Researcher: Which surface are we covering on the archaeal A-type ATP synthase subunit F?

The target sequence is: MLEVVVVGTPRFVLGFQLAGIRKTYEVENDPFNKIKEVMSDQNIGIIITDEESMSKLDEHDRLDMESSVKPVFMVLSEEATSDTLKKMIKKSIGVDLMD

The starting minibinder, 94 residues long, is: MSEKEILEEALEALINVLEDMEEKKKELEEGEGIDEDEVGGFIFANAGEYMLKLLNQLAEKVKKFPNVSEELLERYKELKERFEELLERAKKNQ

Folding the sequences together gives this model.
């Protein structure tokens, strides 16, 4: 059974962690190495990442990753996660999401 | 493995993730206090809308192929309907 992995900024992955997704990886300034590592795992079928992390890749690397059939890359914007929700999560669990 | 089969497996994996999110919603509803239920509702609604959009997009890619598993498409349809109801419930500030 293929797995779903979330790779992104701490803010991005926290929402998915709280929603029950267990395989999440936080990245800071170098998402390329983590994404390549995850792409090499034969058990992973979907990689979900945020636009901020993908914008840090050079054009060739981004195109290579977005063209992948296995795993399927899904790049999501933070527009789907409102600032209000992020503030409520920080307030509720006492975690300061520092970006 | 064919592109169809890869996408079918990915759709099944995403369905499983949304089912896990349904289970998480149940846990949050058992939480304490109205504020915790309200925050849990916002977390679920925002992440859930996101995941439902992904589910629908992946399903559309799968549907373009002939001979797609009917069982898989039925699971997708049933989950989509359940999840839409859960999202509407989670958005209400009761």
């Amino acid at each position: 059974m293929l797995e779903v992995v979330v790779v992104g900024t701490p803010r991005f992955v926290l929402g998915f962690q709280l929603a029950g997704i267990r395989k999440t990886y936080e990245v800071e300034n170098d998402p390329f190495n983590k994404i390549k590592e995850v792409m090499s795992d034969q058990n992973i079928g979907i990689i979900i990442t945020d636009e901020e992390s993908m914008s840090k890749l050079d054009e060739h690397d981004r195109l290579d990753m977005e063209s992948s059939v296995k795993p399927v890359f899904m790049v999501l914007s933070e527009e789907a996660t409102s600032d209000t929700l992020k503030k409520m999560i920080k307030k509720s669990i006492g975690v300061d999401l520092m970006d | 493995m064919s592109e169809k089969e890869i996408l079918e497996e990915a759709l099944e994996a995403l369905i499983n993730v949304l089912e896990d999110m349904e289970e998480k919603k149940k846990e949050l509803e058992e939480g304490e206090g109205i504020d915790e239920d309200e925050v849990g509702g916002f977390i679920f609604a925002n992440a859930g809308e996101y995941m439902l959009k992904l589910l629908n997009q992946l399903a559309e890619k799968v549907k373009k192929f002939p001979n797609v598993s009917e069982e898989l498409l039925e699971r997708y349809k049933e989950l989509k309907e359940r999840f839409e109801e859960l999202l509407e419930r989670a958005k209400k500030n009761q």

Modeller: A largely hydrophobic face made of strands, neighbouring helices and loops. Every structure and outcome here is computed, and none is measured in an experiment. The starting binder has no reliable predicted placement on the target.

Researcher: The first step is D20E+Y50F, in binder helices 1 and 2 respectively, with no earlier contacts to go on. Does it raise, lower or preserve binding?

Modeller: It preserves the prediction, and the placement stays uncertain. Lengthening an acid and removing a hydroxyl may change too little. The start remains the running best.

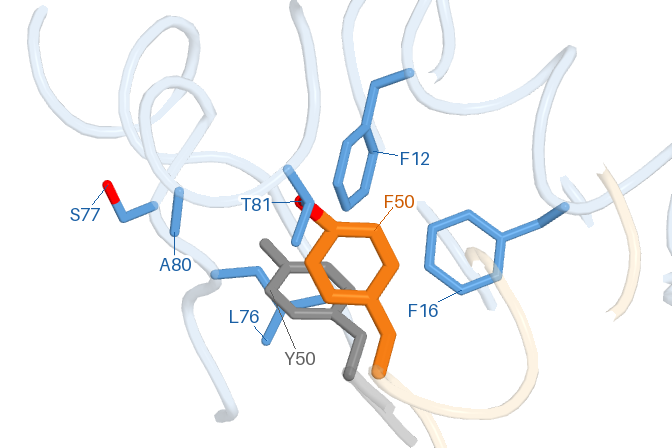
Y50F near target Phe16 and Leu76, with the old side chain gray, the new one orange and target residues blue. Only one of the repeated predictions is pictured each time, with dashes for its possible hydrogen bonds; only those that persist from model to model count as bonds in the text.

Researcher: Any benefit from A47V+Y50A, both in helix 2 and also without established contacts?

Modeller: Yes, a large predicted benefit, making this the running best. Binder Val47 sits against target Gly15, Phe16 and Ala19, and binder Ala50 against target Leu76. Valine may fill a hydrophobic hollow while losing the ring lets the helix approach, but neither mutation is tested alone.

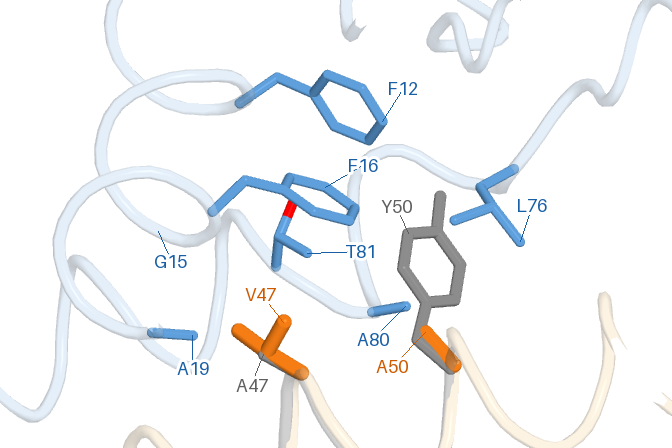
A47V+Y50A with target Gly15, Phe16, Ala19 and Leu76.

Researcher: Binder Ile43 touches target Leu18 and Met88, and binder Ala50 touches target Leu76. Is I43T+A50V a gain or a loss?

Modeller: A predicted loss, so it is dropped. The valine keeps Leu76, while the threonine trades Met88 for target Ala19. Binder Lys24 also loses its hydrogen bond to the target. A hydroxyl may suit this greasy patch poorly, though the valine could share the blame.

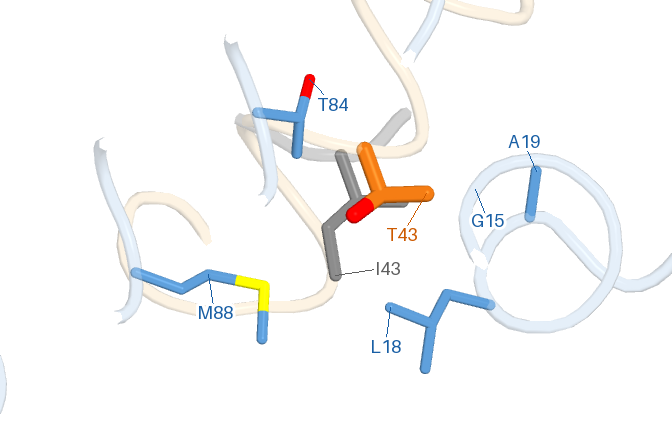
I43T with target Leu18, Ala19 and Met88.

Researcher: In helix 1, binder Glu9 rests on target Leu2. Does E9A gain or lose affinity?

Modeller: Neither, as modelled, so the running best stands. Alanine still reaches Leu2, which suggests the charge is dispensable.

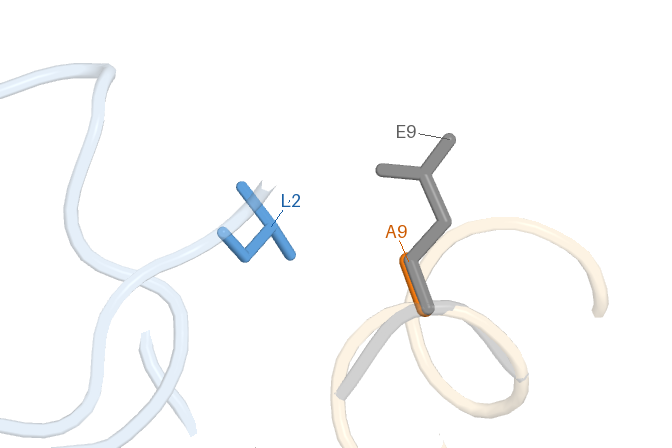
E9A beside target Leu2, with the old binder laid onto the new pose.

Researcher: Binder Glu12 lies against target Met1. Should I worry that E12Y might wreck binding?

Modeller: No, it seems to leave predicted binding alone, and it isn't kept. Tyrosine only grazes Met1, so its ring probably adds little. Binder Lys24 loses its hydrogen bond here too, without evident cost.

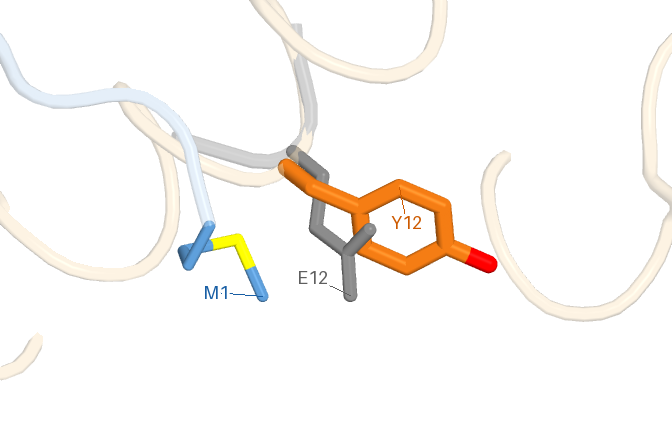
E12Y beside target Met1.

Researcher: Along helix 1, binder Ala13 meets target Leu2, and binder Met21 meets target Ile21. Does A13F+M21V raise, lower or preserve binding?

Modeller: It lowers predicted binding sharply and is discarded. The binder no longer settles reliably. Phenylalanine may crowd a close fit, or valine may fall short of Ile21, but this pair cannot tell us which.

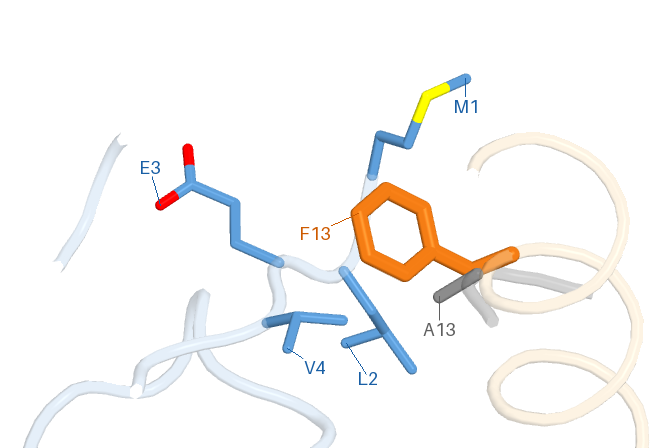
A13F with target Met1, Leu2 and Val4.

Researcher: Binder Asn16 just brushes target Met1. Any benefit from N16D?

Modeller: No predicted benefit and no harm, so asparagine stays. Aspartate brushes Met1 too, and elsewhere binder Glu38 picks up target Lys91. Position 16 looks peripheral.

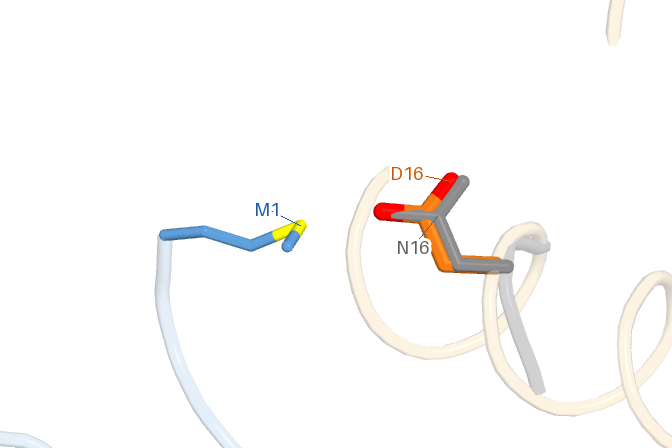
N16D beside target Met1.

Researcher: Is E12V+M51Y a gain or a loss? Binder Glu12 touches target Met1, while binder Met51 nestles among target Phe16, Ile21 and Ile48.

Modeller: A large predicted loss, and it is dropped. No dependable placement remains. Since position 12 tolerates tyrosine, I suspect M51Y: a rigid ring with a polar tip may not fit where flexible methionine does.

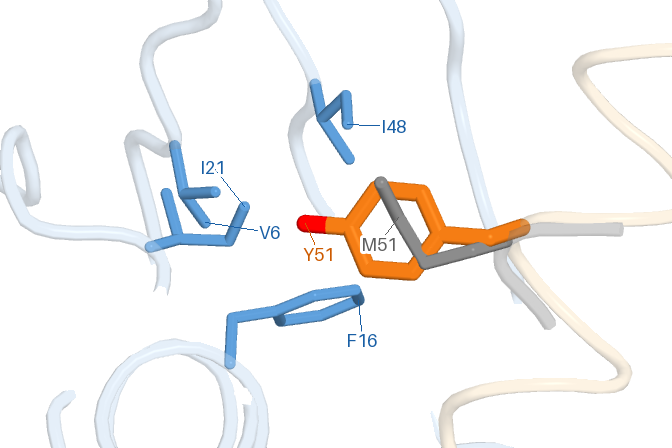
M51Y with target Val6, Phe16, Ile21 and Ile48.

Researcher: Binder Glu3 contacts target Val69, and binder Leu54 contacts target Ile48, Met74 and Leu76. Does E3M+L54M gain or lose affinity against the running best?

Modeller: It loses predicted affinity and is set aside. Both methionines keep those partners, but binder Ala50 leaves target Leu76, and binder Lys24 loses its hydrogen bond. The helices may shift subtly, though the contacts don't reveal which mutation is responsible.

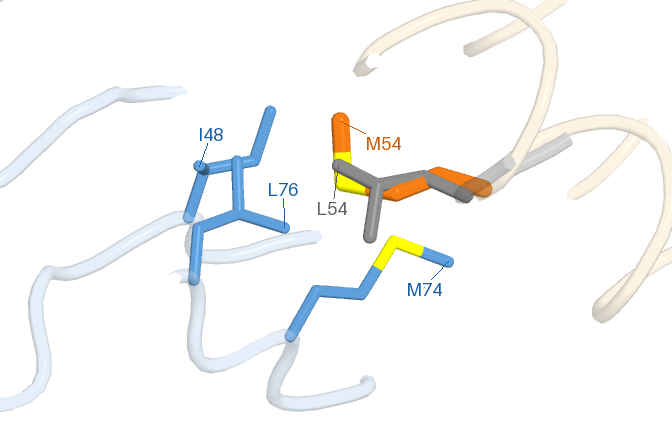
L54M with target Ile48, Met74 and Leu76.

Researcher: Binder Ala10 sits on target Ile46, and binder Leu58 skims target Ile46, Val72 and Met74. Should A10S+L58I worry me?

Modeller: Yes, binding is predicted to worsen greatly, so neither is kept. The placement becomes uncertain. Serine brings a hydroxyl to a hydrophobic strand, and isoleucine branches close to the helix backbone; either might disturb the fit.

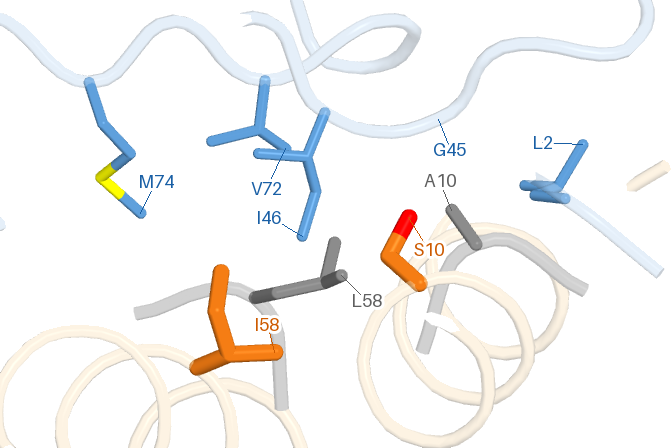
A10S+L58I with target Ile46, Val72 and Met74.

Researcher: Binder Lys24, in helix 1, hydrogen-bonds to the backbone of target Gly20 and lies near target Arg22, another positive charge. Does K24Y raise, lower or preserve binding?

Modeller: It raises predicted binding and joins the running best. Tyrosine hydrogen-bonds to the backbone of target Leu18 and lies over target Ala19 and Gly20. Added packing and relief from charge repulsion probably both help, even though binder Phe42 loses target Thr84.

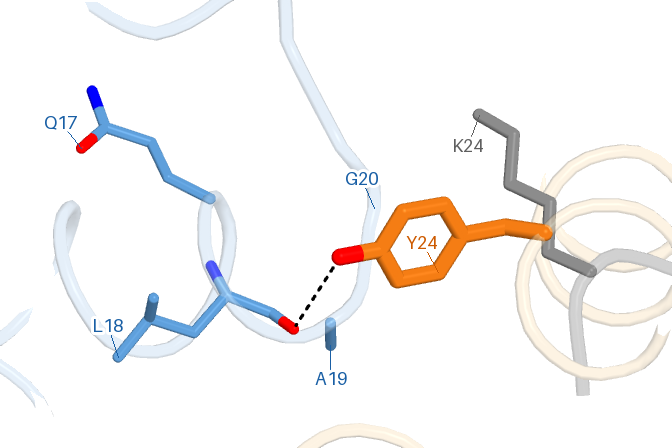
K24Y with target Leu18, Ala19 and Gly20.

Researcher: Any benefit from A50L, where binder Ala50 meets target Leu76?

Modeller: No computed benefit or harm, and alanine stays. Leucine makes only glancing contact with Leu76, so the extra bulk seems tolerated but unused.

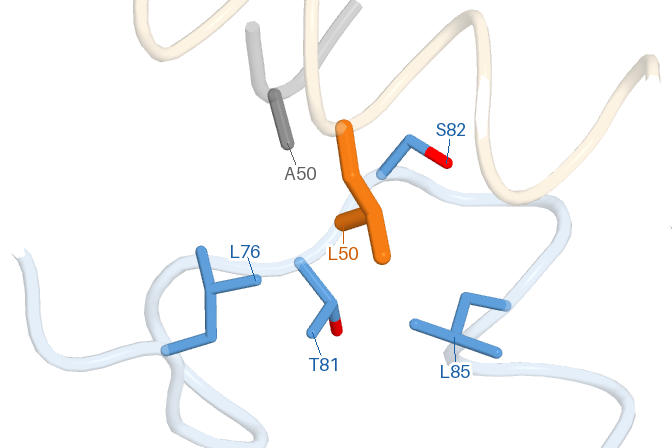
A50L with target Leu76, Thr81 and Leu85.

Researcher: Binder Glu12 now has no consistent partner, and binder Asn16 grazes target Met1. Is E12D+N16R a gain or a loss?

Modeller: Seemingly a wash in the predictions, leaving the running best unchanged. Arginine leans on Met1, while aspartate finds no lasting contact. This edge appears indifferent to charge.

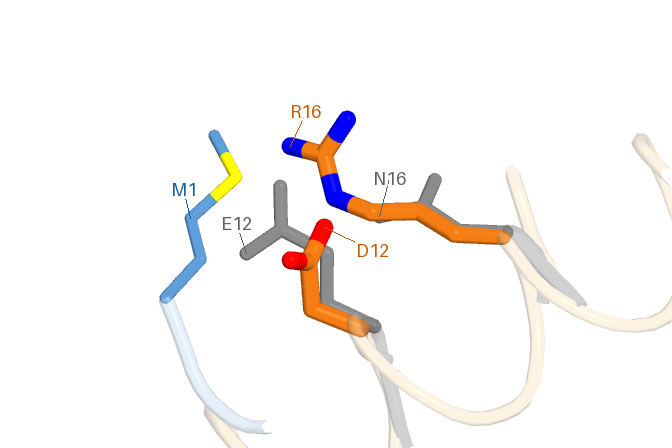
E12D+N16R beside target Met1.

Researcher: Binder Asp37 has no stable contact, whereas binder Ile43 touches target Leu18 and Met88. Does D37S+I43S gain or lose affinity?

Modeller: It loses modelled affinity and is dropped. Neither serine holds onto the target, although binder Phe42 reaches Leu18. Losing isoleucine's hydrophobic bulk is the likelier cause, consistent with the earlier threonine variant.

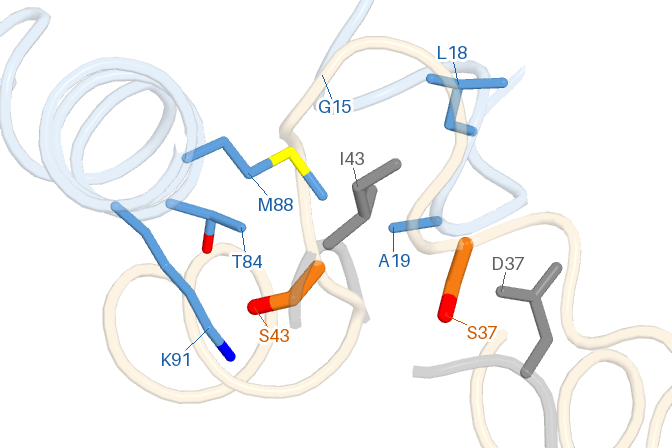
D37S+I43S with target Leu18, Met88 and Lys91.

Researcher: In helix 2, neither binder Gly40 nor Phe42 consistently touches the target. Should I worry about G40I+F42E?

Modeller: No, it is expected to enhance binding, and both join the running best. Binder Glu42 rests against target Thr84 and forms a salt bridge with target Lys87, while binder Ile40 brushes target Leu18. Binder Val47 loses target Gly15. The charge pair may help, and replacing glycine may steady the helix, but their contributions aren't separated.

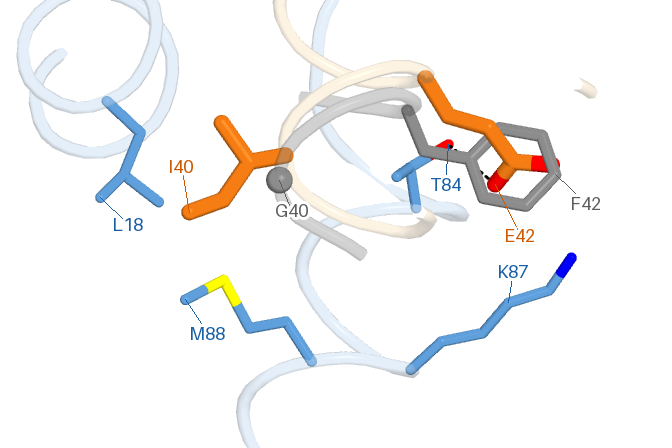
G40I+F42E with target Leu18, Thr84 and Lys87.

Researcher: Binder Ala10 touches target Ile46, and binder Leu54 spans target Ile48, Met74 and Leu76. Does A10S+L54A raise, lower or preserve binding?

Modeller: It lowers predicted binding and isn't kept. Serine retains Ile46 and binder Leu7 gains target Val69, but the new alanine reaches only Met74. A gap over the strands is plausible, though serine may also carry a cost.

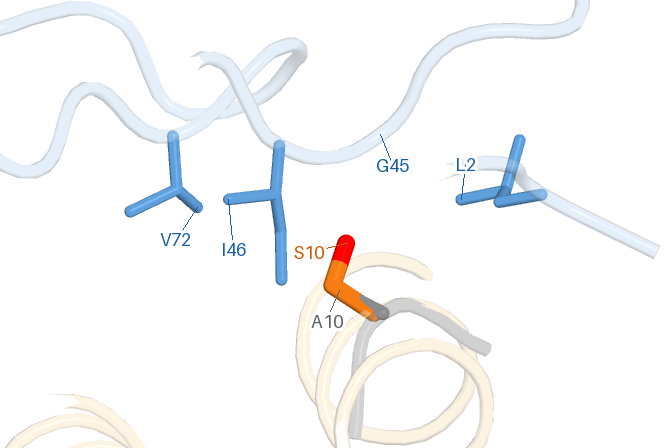
A10S with target Leu2, Ile46 and Val72.

Researcher: Which design is best overall?

Modeller: The one carrying K24Y+G40I+F42E+A47V+Y50A. It is predicted to bind far better than the start, with a confidently modelled interface.

Its sequence is: MSEKEILEEALEALINVLEDMEEYKKELEEGEGIDEDEVIGEIFANVGEAMLKLLNQLAEKVKKFPNVSEELLERYKELKERFEELLERAKKNQ

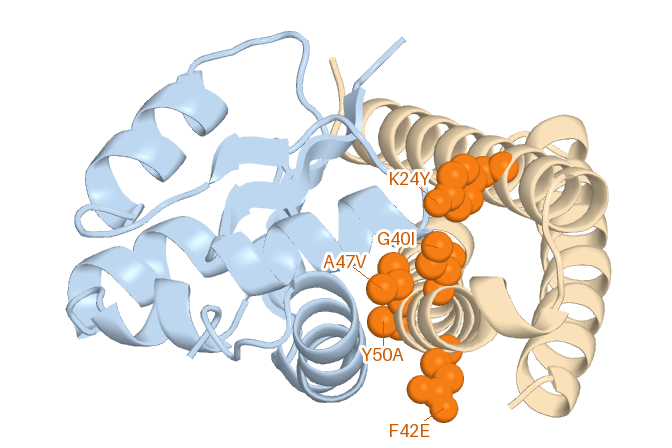
The final complex, with the target pale blue, the binder pale orange and side chains that differ from the start as orange spheres.

Researcher: So what does this target want from a binder?

Modeller: The predictions favor two helices presenting a closely fitted hydrophobic face. On binder helix 1, that means small residues at Ala10 and Ala13, with Leu14, Val17 and Met21 covering target Val4, Ile21 and Ile46. On helix 2, it means aliphatic Ile43 and Val47 against the target helix around Ala19, flexible Met51 beside target Phe16, and Leu54 and Leu58 over the strands. Alanine or leucine serves at binder position 50, whereas neither design with a ring there settles.

At the rim, they favor binder Tyr24 bonding to the target backbone, and binder Glu42 facing target Lys87, introduced together with binder Ile40. Binder positions 9, 12 and 16 look permissive.

They disfavor polar residues at binder positions 10 and 43, large rings at 13 and 51, and replacing the leucines at 54 and 58. Those cautions all come from paired mutations, so each remains an inference.